# Exploring an antibody interface with a bacterial MerR family regulator

The target was a bacterial MerR family transcriptional regulator: MEHRQDEPVYVISIAAKLCDMHPQTLRLYERLGLVKPRRMDNRNRLYSDEDINRLRQIQRLTRDLGVNLAGVEVILNLLEQMEQMRAEMQAELDRLRAELAKRS

The starting binder was an antibody Fv: VH: QVQLQQSGPEDVKPGASVKISCKASGYSIDDDDDEWNWVKQSPGKGLEWLAHIESGGDTEYNPSLKSRATLTVDKSSSTVYLELRSLTSEDSSVYYCARARTIDGLAAMDYWGQGTTVTVSS VL: DIVMTQTPSSLPVSLGDQASISCRSSQSVEIDDDYIFLEWYLQKPGQSPKLLIYKASNRFSGVPDRFSGSGSGTDFTLKISRVEAEDLGIYYCFQGYNAPYTFGAGTKLELK

Modelled complex:
Amino acid sequence: MEHRQDEPVYVISIAAKLCDMHPQTLRLYERLGLVKPRRMDNRNRLYSDEDINRLRQIQRLTRDLGVNLAGVEVILNLLEQMEQMRAEMQAELDRLRAELAKRS
Amino acid sequence: QVQLQQSGPEDVKPGASVKISCKASGYSIDDDDDEWNWVKQSPGKGLEWLAHIESGGDTEYNPSLKSRATLTVDKSSSTVYLELRSLTSEDSSVYYCARARTIDGLAAMDYWGQGTTVTVSS
Amino acid sequence: DIVMTQTPSSLPVSLGDQASISCRSSQSVEIDDDYIFLEWYLQKPGQSPKLLIYKASNRFSGVPDRFSGSGSGTDFTLKISRVEAEDLGIYYCFQGYNAPYTFGAGTKLELK
Repeated sequence: MEHRQDEPVYVISIAAKLCDMHPQTLRLYERLGLVKPRRMDNRNRLYSDEDINRLRQIQRLTRDLGVNLAGVEVILNLLEQMEQMRAEMQAELDRLRAELAKRS
Repeated sequence: QVQLQQSGPEDVKPGASVKISCKASGYSIDDDDDEWNWVKQSPGKGLEWLAHIESGGDTEYNPSLKSRATLTVDKSSSTVYLELRSLTSEDSSVYYCARARTIDGLAAMDYWGQGTTVTVSS
Repeated sequence: DIVMTQTPSSLPVSLGDQASISCRSSQSVEIDDDYIFLEWYLQKPGQSPKLLIYKASNRFSGVPDRFSGSGSGTDFTLKISRVEAEDLGIYYCFQGYNAPYTFGAGTKLELK
């Protein structure tokens, strides 16, 4: 079975097991704005594979590196900005390479 | 000021059901961060958390209720309801509703209703 | 279930005394060493409970500074530096970490 990385598929109990986290940790992270699971009309939180990846990233920063949750928020925002910058630079390199190929 | 106004006392027989209301006044109930809790206080015993319903509709119930309870919210009337079914004398208590709001990532019960006395007598 | 053990069950005091109430949880009630799901409530005679302390040590709005909370992990303390008549009643600790959420049995603060 295939599903998109952003498709909400996991209830909180399953997401917690996949991340090796207590369900209350997932609720705390949602209240703090660190993860935003989709609320379906059936009133349950559903987590996507993207959400699971983000939770695992938070876990690495907290459990493995000892970063507090305020620092986690800053780091995740900086990583997103760095990826945006990398993608923009790659797009410009591709444009310039295409321009140079026309001149050869 | 924010006030939670609960429905009046109930005197019922064993096996009956009750539906207790909790109406918020002086405050808007449509904040997505609110949780609505129900807490029981029996004579000679302390406080027992029963259940909550979150603004998104998620519920949690104390297993001690043995699936005899249902929480609902009516946002148009700013009212939360607790229905208790199959009552026994052990259910004779004061029932409080309490709003919990997110404060620094935690949901603390900052406003409480006046309590509703339920008496189950045969 | 997380058991919350309060001591003492009754605390007779004179006005102006310091008072100290202990609460011990059967397991940790904190996340990431920073988010402590421990609260203190006061129920005065004939009234509903009222929030005093959240996150183990943070005073709720309007709570006098003579109240202070401390502790982490499983051991928590509520202190009142100078007891006033309005402080009399039953104090409950509460954990909001793991369902079913649970209160301690209460500590009655009363005059000698």

The site had two chemical regions. On one side, target Arg27 and Arg31 in a helix and Arg39 and Arg45 in a loop formed salt bridges with heavy-chain acids. On the other, the light chain met target His22, Gln24, Thr25 and the nonpolar Leu28, Leu32 and Leu69.

Numbering runs sequentially along each chain, and residues without a heavy-chain or light-chain label belong to the target. Each design was compared with the parent, meaning the best design up to that point. All structures and outcomes here were predicted by computer, and none was measured in a laboratory.

## 1. CDR-H2 and CDR-L3

When heavy-chain G57I and light-chain G96Y/Y97F were introduced, predicted binding was left essentially unchanged. Heavy-chain Ile57 packed against target Asn42, Arg43 and Asn44, where glycine had only grazed Arg43. Light-chain Tyr96 kept its backbone hydrogen bond to Gln24, while light-chain Phe97 lost one. Gains and losses may have cancelled, and the parent stayed.

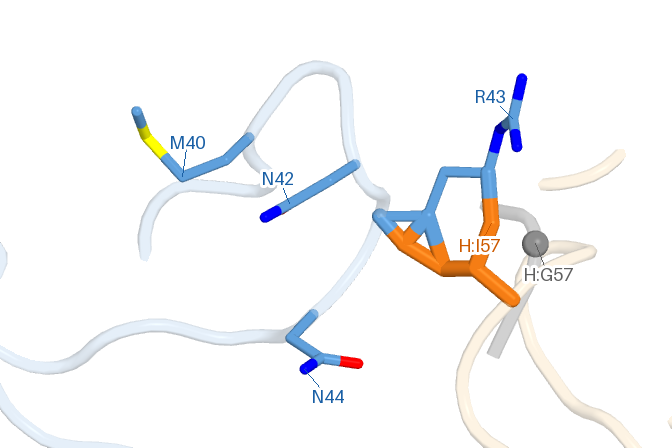
Heavy-chain G57I beside target Asn42, Arg43 and Asn44, with the old side chain gray, the new one orange and target residues blue. Only one of the repeated predictions is pictured each time, with dashes for its possible hydrogen bonds; the text counts only contacts that most of the models share.

## 2. CDR-H2 and CDR-L3

With heavy-chain D58S/E60T and light-chain Y97I, predicted binding declined sharply. The two acids had paired with target Arg45 and Arg27, and the tyrosine had lain against His22 and Gln24. No reliable binding pose emerged, plausibly because short, neutral hydroxyl side chains cannot replace salt bridges.

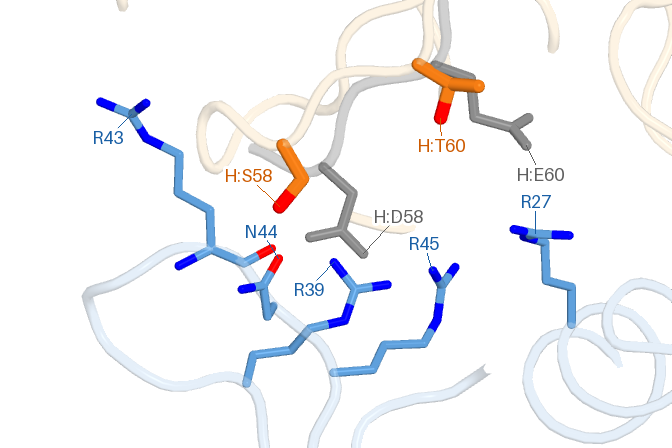
Heavy-chain D58S/E60T laid onto the parent's pose near target Arg27 and Arg45.

## 3. CDR-H1 and CDR-L1

Computationally, the binder carrying heavy-chain E35F and light-chain D32K bound less well than the parent. Its placement was uncertain. Phenylalanine removed the charge that had paired with target Arg31, while lysine reversed a charge near Tyr29, Thr62 and Leu69. Either could have been responsible.

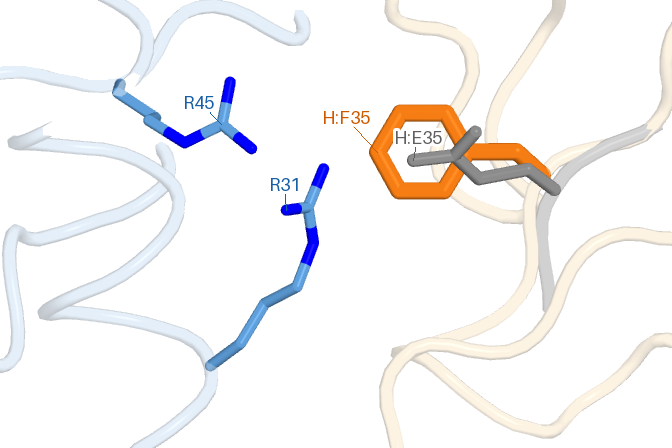
Heavy-chain E35F laid onto the parent's pose near target Arg31 and Arg45.

## 4. CDR-H3 and CDR-L3

When heavy-chain T102E and light-chain G96N were introduced, predicted binding was greatly improved. The glutamate packed against target Arg31 as threonine had, perhaps adding electrostatic attraction, although no salt bridge formed there. The asparagine retained the backbone hydrogen bond to Gln24.

The visible gains lay elsewhere: heavy-chain Asp33 paired with Arg45, and light-chain Asp32 reached Asn68 and the Leu69 backbone, though light-chain Phe37 left Gln24. Neither replacement could be credited alone, and both entered the new parent.

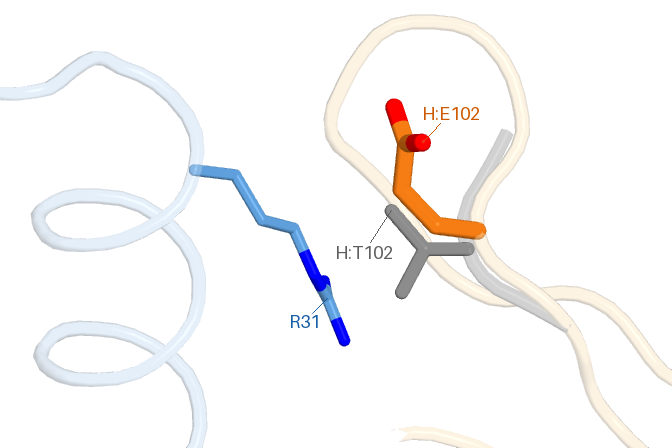
Heavy-chain T102E beside target Arg31, with the old binder laid onto the new pose.

## 5. CDR-H2 and CDR-L3

With heavy-chain E54W/D58T and light-chain N98T, predicted binding fell steeply, and the complex could not be modelled with confidence. Heavy-chain Glu54 had bridged target Arg27 and Arg45, heavy-chain Asp58 had also paired with Arg45, and light-chain Asn98 had hydrogen-bonded to His22. Removing two acids from the arginine cluster was a likely cause.

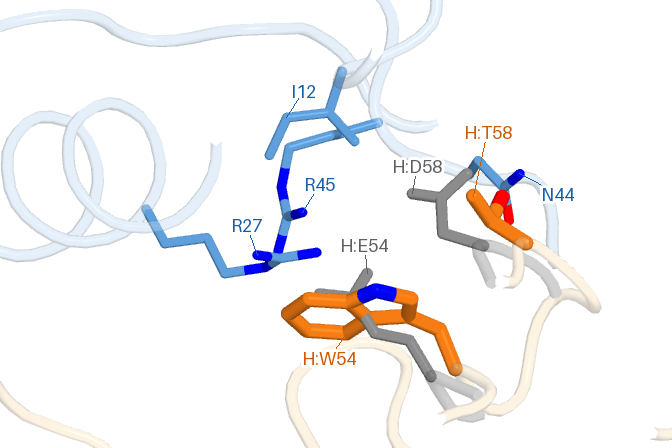
Heavy-chain E54W/D58T laid onto the parent's pose near target Arg27 and Arg45.

## 6. CDR-H1 and CDR-L1

Computationally, the binder carrying heavy-chain D32L and light-chain I31V compared favorably with the parent. Leucine packed against target Asn42 and Arg43, which aspartate had only brushed, suggesting that this loop edge accepted nonpolar contact. The smaller valine kept Thr25 and Leu28 but gave up Leu69. Heavy-chain Asp58 also gained Ile12, and light-chain Phe37 regained Gln24. This design became the parent.

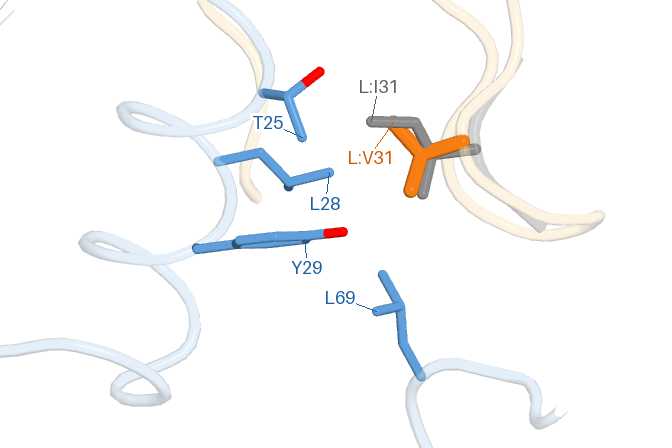
Light-chain I31V beside target Thr25, Leu28, Tyr29 and Leu69.

## 7. CDR-H2 and CDR-L3

When heavy-chain G56N and light-chain Y97L were introduced, predicted binding was greatly weakened. Asparagine only skimmed the target loop around Arg43, and leucine still packed on His22, so the local contacts explained little. Further away, heavy-chain Asp33 lost its salt bridge to Arg45 and heavy-chain Asp58 left Ile12, suggesting that the heavy chain had shifted.

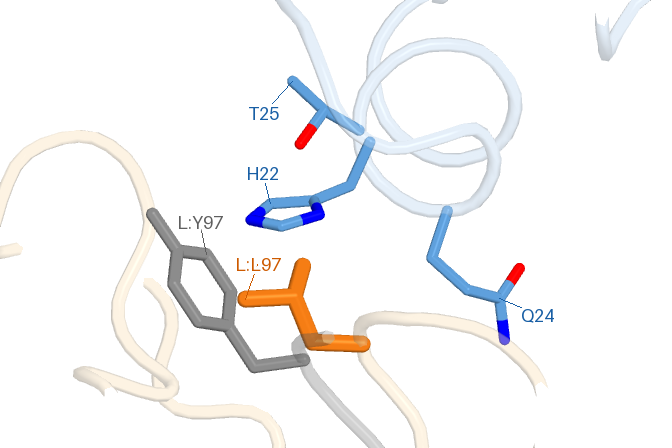
Light-chain Y97L beside target His22, Gln24 and Thr25.

## 8. CDR-H2, CDR-L1 and CDR-L3

With heavy-chain H52I and light-chain F37N/Y97W, predicted binding dropped markedly. Isoleucine could not reproduce the histidine's hydrogen bond to target Arg27, and asparagine lost the phenylalanine's packing on Gln24 and Leu28. Heavy-chain Asp33 also lost its salt bridges to Arg39 and Arg45. Tryptophan covered Gln24 as well as His22, and new hydrogen bonds appeared elsewhere, but these apparently did not compensate.

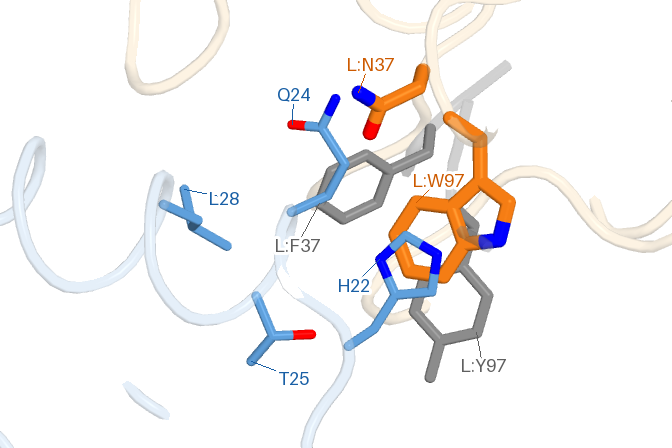
Light-chain F37N/Y97W beside target His22, Gln24 and Leu28.

## 9. CDR-H1 and CDR-H2

Computationally, the binder carrying heavy-chain L32V/G56N/D58N bound far less well than the parent and had no dependable pose. Heavy-chain Asp58 had touched target Ile12, hydrogen-bonded to Asn44 and paired with Arg45. Asparagine has a similar shape but no charge, which pointed to the salt bridge, although the shortened leucine and the lost glycine may also have contributed.

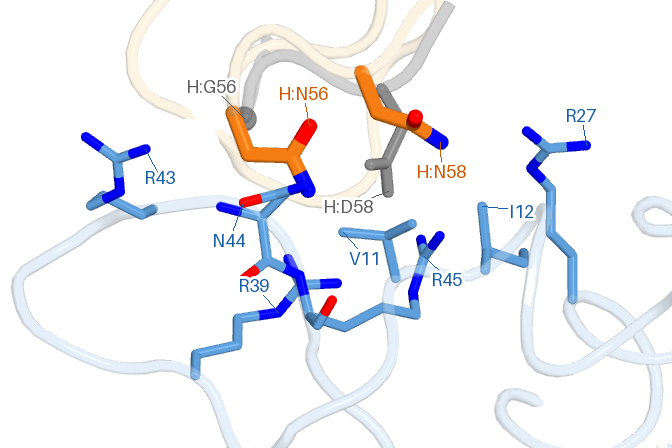
Heavy-chain G56N/D58N laid onto the parent's pose near target Ile12, Asn44 and Arg45.

## 10. CDR-H1 and CDR-L3

When heavy-chain L32D and light-chain Y97L were introduced, predicted binding was weakened. Restoring aspartate removed the packing on target Asn42 and Arg43, while light-chain Leu97 kept His22. Heavy-chain Glu35 also lost a salt bridge to Arg27. The result fitted a preference for nonpolar contact at heavy-chain position 32, but light-chain Y97L had also featured in design 7 and could share the blame.

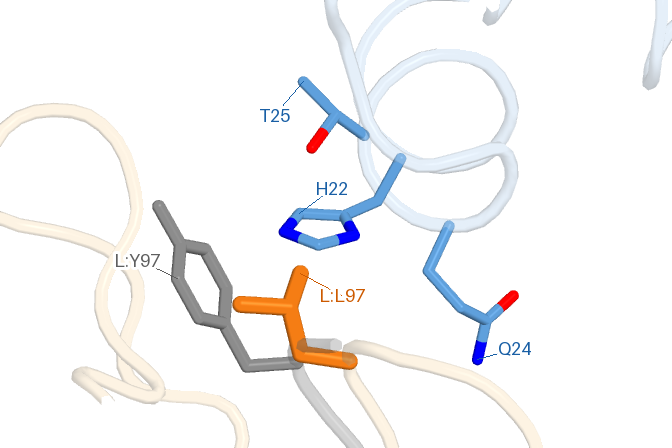
Light-chain Y97L beside target His22, Gln24 and Thr25.

## 11. CDR-H1

With heavy-chain D30T/L32P, predicted binding held steady. Neither aspartate nor threonine at heavy-chain position 30 made lasting contact, so this acid seemed dispensable. Proline packed against target Arg39 in place of Asn42 and Arg43, apparently trading one contact surface for another. The parent was retained.

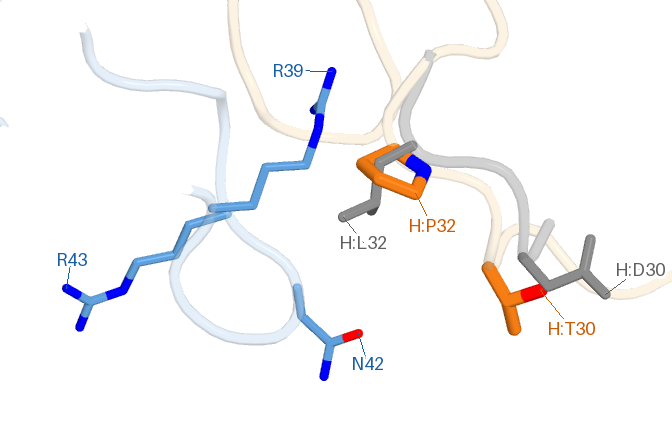
Heavy-chain D30T/L32P near target Arg39, Asn42 and Arg43.

## 12. CDR-H2 and CDR-L3

Computationally, the binder carrying heavy-chain E60V and light-chain Y97R compared very unfavorably with the parent. Valine lost the glutamate's salt bridge to target Arg27 and its packing on Pro23, and heavy-chain Glu35 also parted from Arg27. The new arginine hydrogen-bonded to Thr25 but no longer covered His22. Losing two acidic partners for Arg27 probably outweighed that bond.

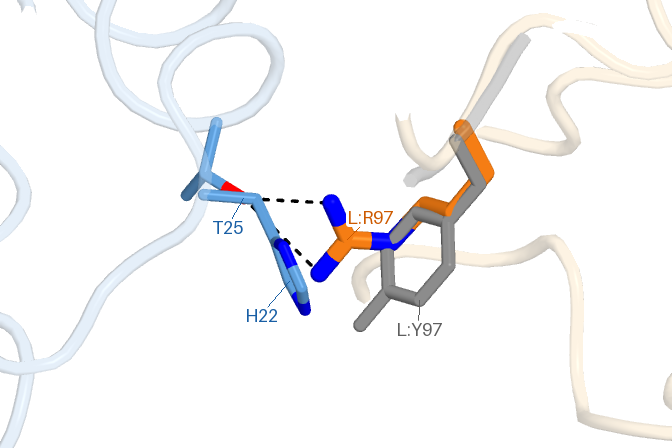
Light-chain Y97R beside target His22 and Thr25.

## 13. CDR-H1, CDR-H2 and CDR-L1

When heavy-chain E35H/E54Y and light-chain Y35M were introduced, predicted binding was severely weakened, and the binder adopted a different pose. The glutamates had engaged target Arg27, Arg31 and Arg45; now histidine made no stable contact and tyrosine lay against Ser13. Methionine kept Leu28 but lost Leu32 and Leu69. The replaced residues had probably helped to orient the antibody.

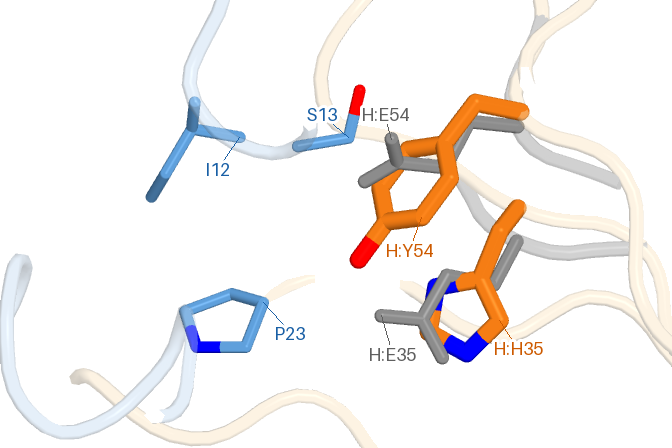
Heavy-chain E35H/E54Y near target Ile12, Ser13 and Pro23, with the old binder laid onto the new pose.

## 14. CDR-H1

With heavy-chain L32S/D33Y, predicted binding declined. Serine lost the leucine's packing on target Asn42 and Arg43. Tyrosine rested against Arg39 but could not replace the aspartate's salt bridges to Arg39 and Arg45. Removing that acid also relieved a close approach to negatively charged Glu30, evidently too small a benefit to offset the losses.

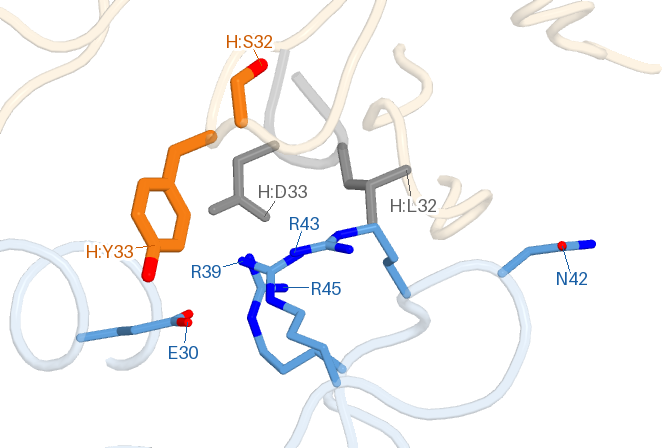
Heavy-chain L32S/D33Y near target Glu30, Arg39, Asn42, Arg43 and Arg45.

## 15. CDR-H1, CDR-H2 and CDR-H3

Computationally, the binder carrying heavy-chain D33S/G56L/L106F bound much more poorly than the parent, with no trustworthy pose. Serine removed the charge facing target Arg39 and Arg45. The other replacements added bulk where the parent had only grazed Arg43 and Asn44, or Leu28 and Arg31. Lost attraction and crowding were both plausible explanations.

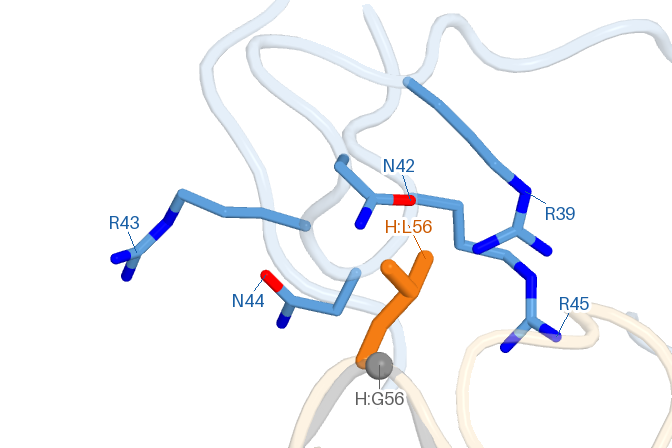
Heavy-chain G56L laid onto the parent's pose near target Arg43, Asn44 and Arg45.

## 16. CDR-H3 and CDR-L3

When heavy-chain L106G and light-chain N98I were introduced, predicted binding was reduced. Glycine, like leucine, made only glancing contact with target Leu28 and Arg31. Isoleucine still packed on His22 but lacked the amide that had hydrogen-bonded to it. That loss may have mattered, along with a broken salt bridge between heavy-chain Glu35 and Arg27.

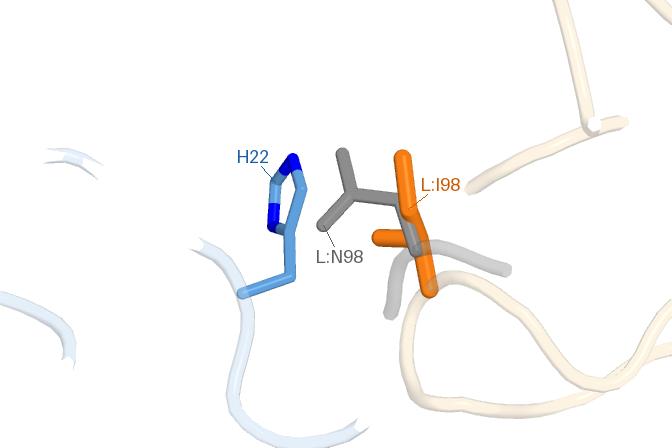
Light-chain N98I beside target His22.

## 17. CDR-H3 and CDR-L1

With heavy-chain G105L and light-chain D32F/Y35F, predicted binding improved. Light-chain Asp32 had touched target Leu69 and hydrogen-bonded to its backbone. Phenylalanine instead nestled among Tyr29, Leu32, Leu34, Thr62, Asn68, Leu69 and Val72, a largely nonpolar pocket that should suit a ring better than a charge. Light-chain Phe35 kept the tyrosine's contacts with Leu28, Leu32 and Leu69.

Heavy-chain Leu105 preserved a backbone hydrogen bond to Arg31 and added packing against it. Heavy-chain Glu102 now formed a salt bridge with Arg31, and light-chain Asn96 gained another hydrogen bond to Gln24. The individual contributions were not separated, and all three replacements entered the new parent.

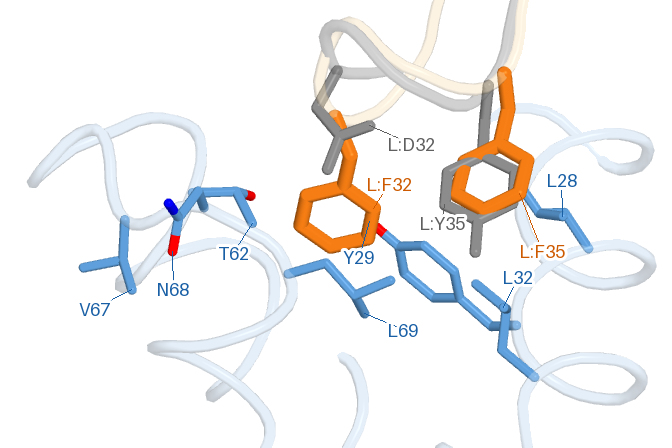
Light-chain D32F/Y35F beside target Leu28, Tyr29, Leu32, Thr62 and Leu69.

## 18. CDR-L1 and CDR-L3

Computationally, the binder carrying light-chain F32S/Y97R fared far worse than the parent and could not be placed reliably. Serine was presumably too small and polar to fill the pocket around target Leu69. Arginine also displaced the ring that had covered His22, as in design 12, so the loss could not be assigned to serine alone.

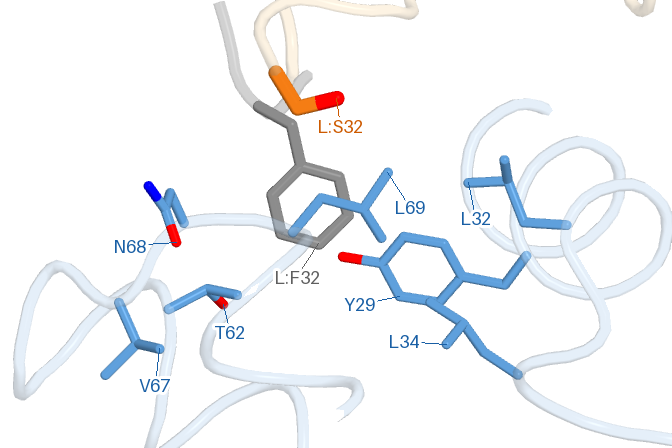
Light-chain F32S laid onto the parent's pose near target Tyr29, Leu32, Leu69 and Val72.

## The final design

Design 17 was the best overall, with a confidently modelled interface and much better predicted binding than the start. It carried heavy-chain D32L/T102E/G105L and light-chain I31V/D32F/Y35F/G96N.

Its sequence was: VH: QVQLQQSGPEDVKPGASVKISCKASGYSIDDLDDEWNWVKQSPGKGLEWLAHIESGGDTEYNPSLKSRATLTVDKSSSTVYLELRSLTSEDSSVYYCARAREIDLLAAMDYWGQGTTVTVSS VL: DIVMTQTPSSLPVSLGDQASISCRSSQSVEVFDDFIFLEWYLQKPGQSPKLLIYKASNRFSGVPDRFSGSGSGTDFTLKISRVEAEDLGIYYCFQNYNAPYTFGAGTKLELK

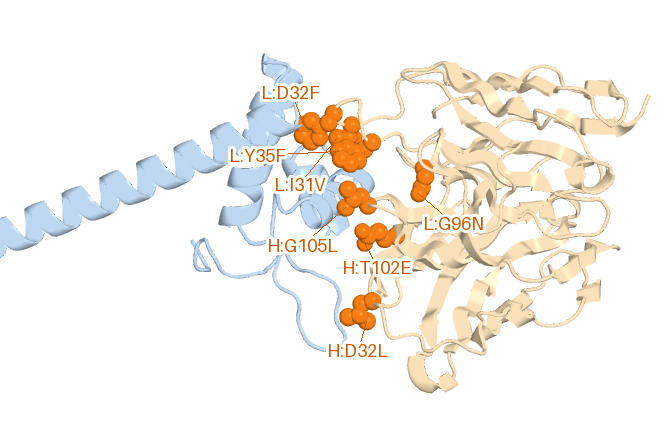
The final complex, with the target pale blue, the binder pale orange and side chains that differ from the start as orange spheres.

## What this target wants from a binder

The predictions favored acids facing the target's arginines: heavy-chain Glu35, Glu54 and Glu60 at Arg27; heavy-chain Asp33, Glu54 and Asp58 at Arg45, with Asp33 also reaching Arg39; and heavy-chain Glu102 at Arg31. Beside these, they favored nonpolar packing from heavy-chain Leu105 on Arg31 and from leucine or proline at heavy-chain position 32.

On the light chain, they favored phenylalanine at positions 32, 35 and 37, with valine at 31, covering the surface around target Leu28, Leu32 and Leu69. At the polar edge, they favored light-chain Asn96 and Asn98 hydrogen-bonding to Gln24 and His22, with a ring at light-chain position 97 against His22.

The predictions argued against neutralizing the salt-bridging acids, enlarging heavy-chain Gly56, putting a small polar residue at light-chain position 32, or making light-chain position 97 aliphatic or positively charged. Because replacements always came in groups, these preferences are firmer as an overall pattern than at any single position.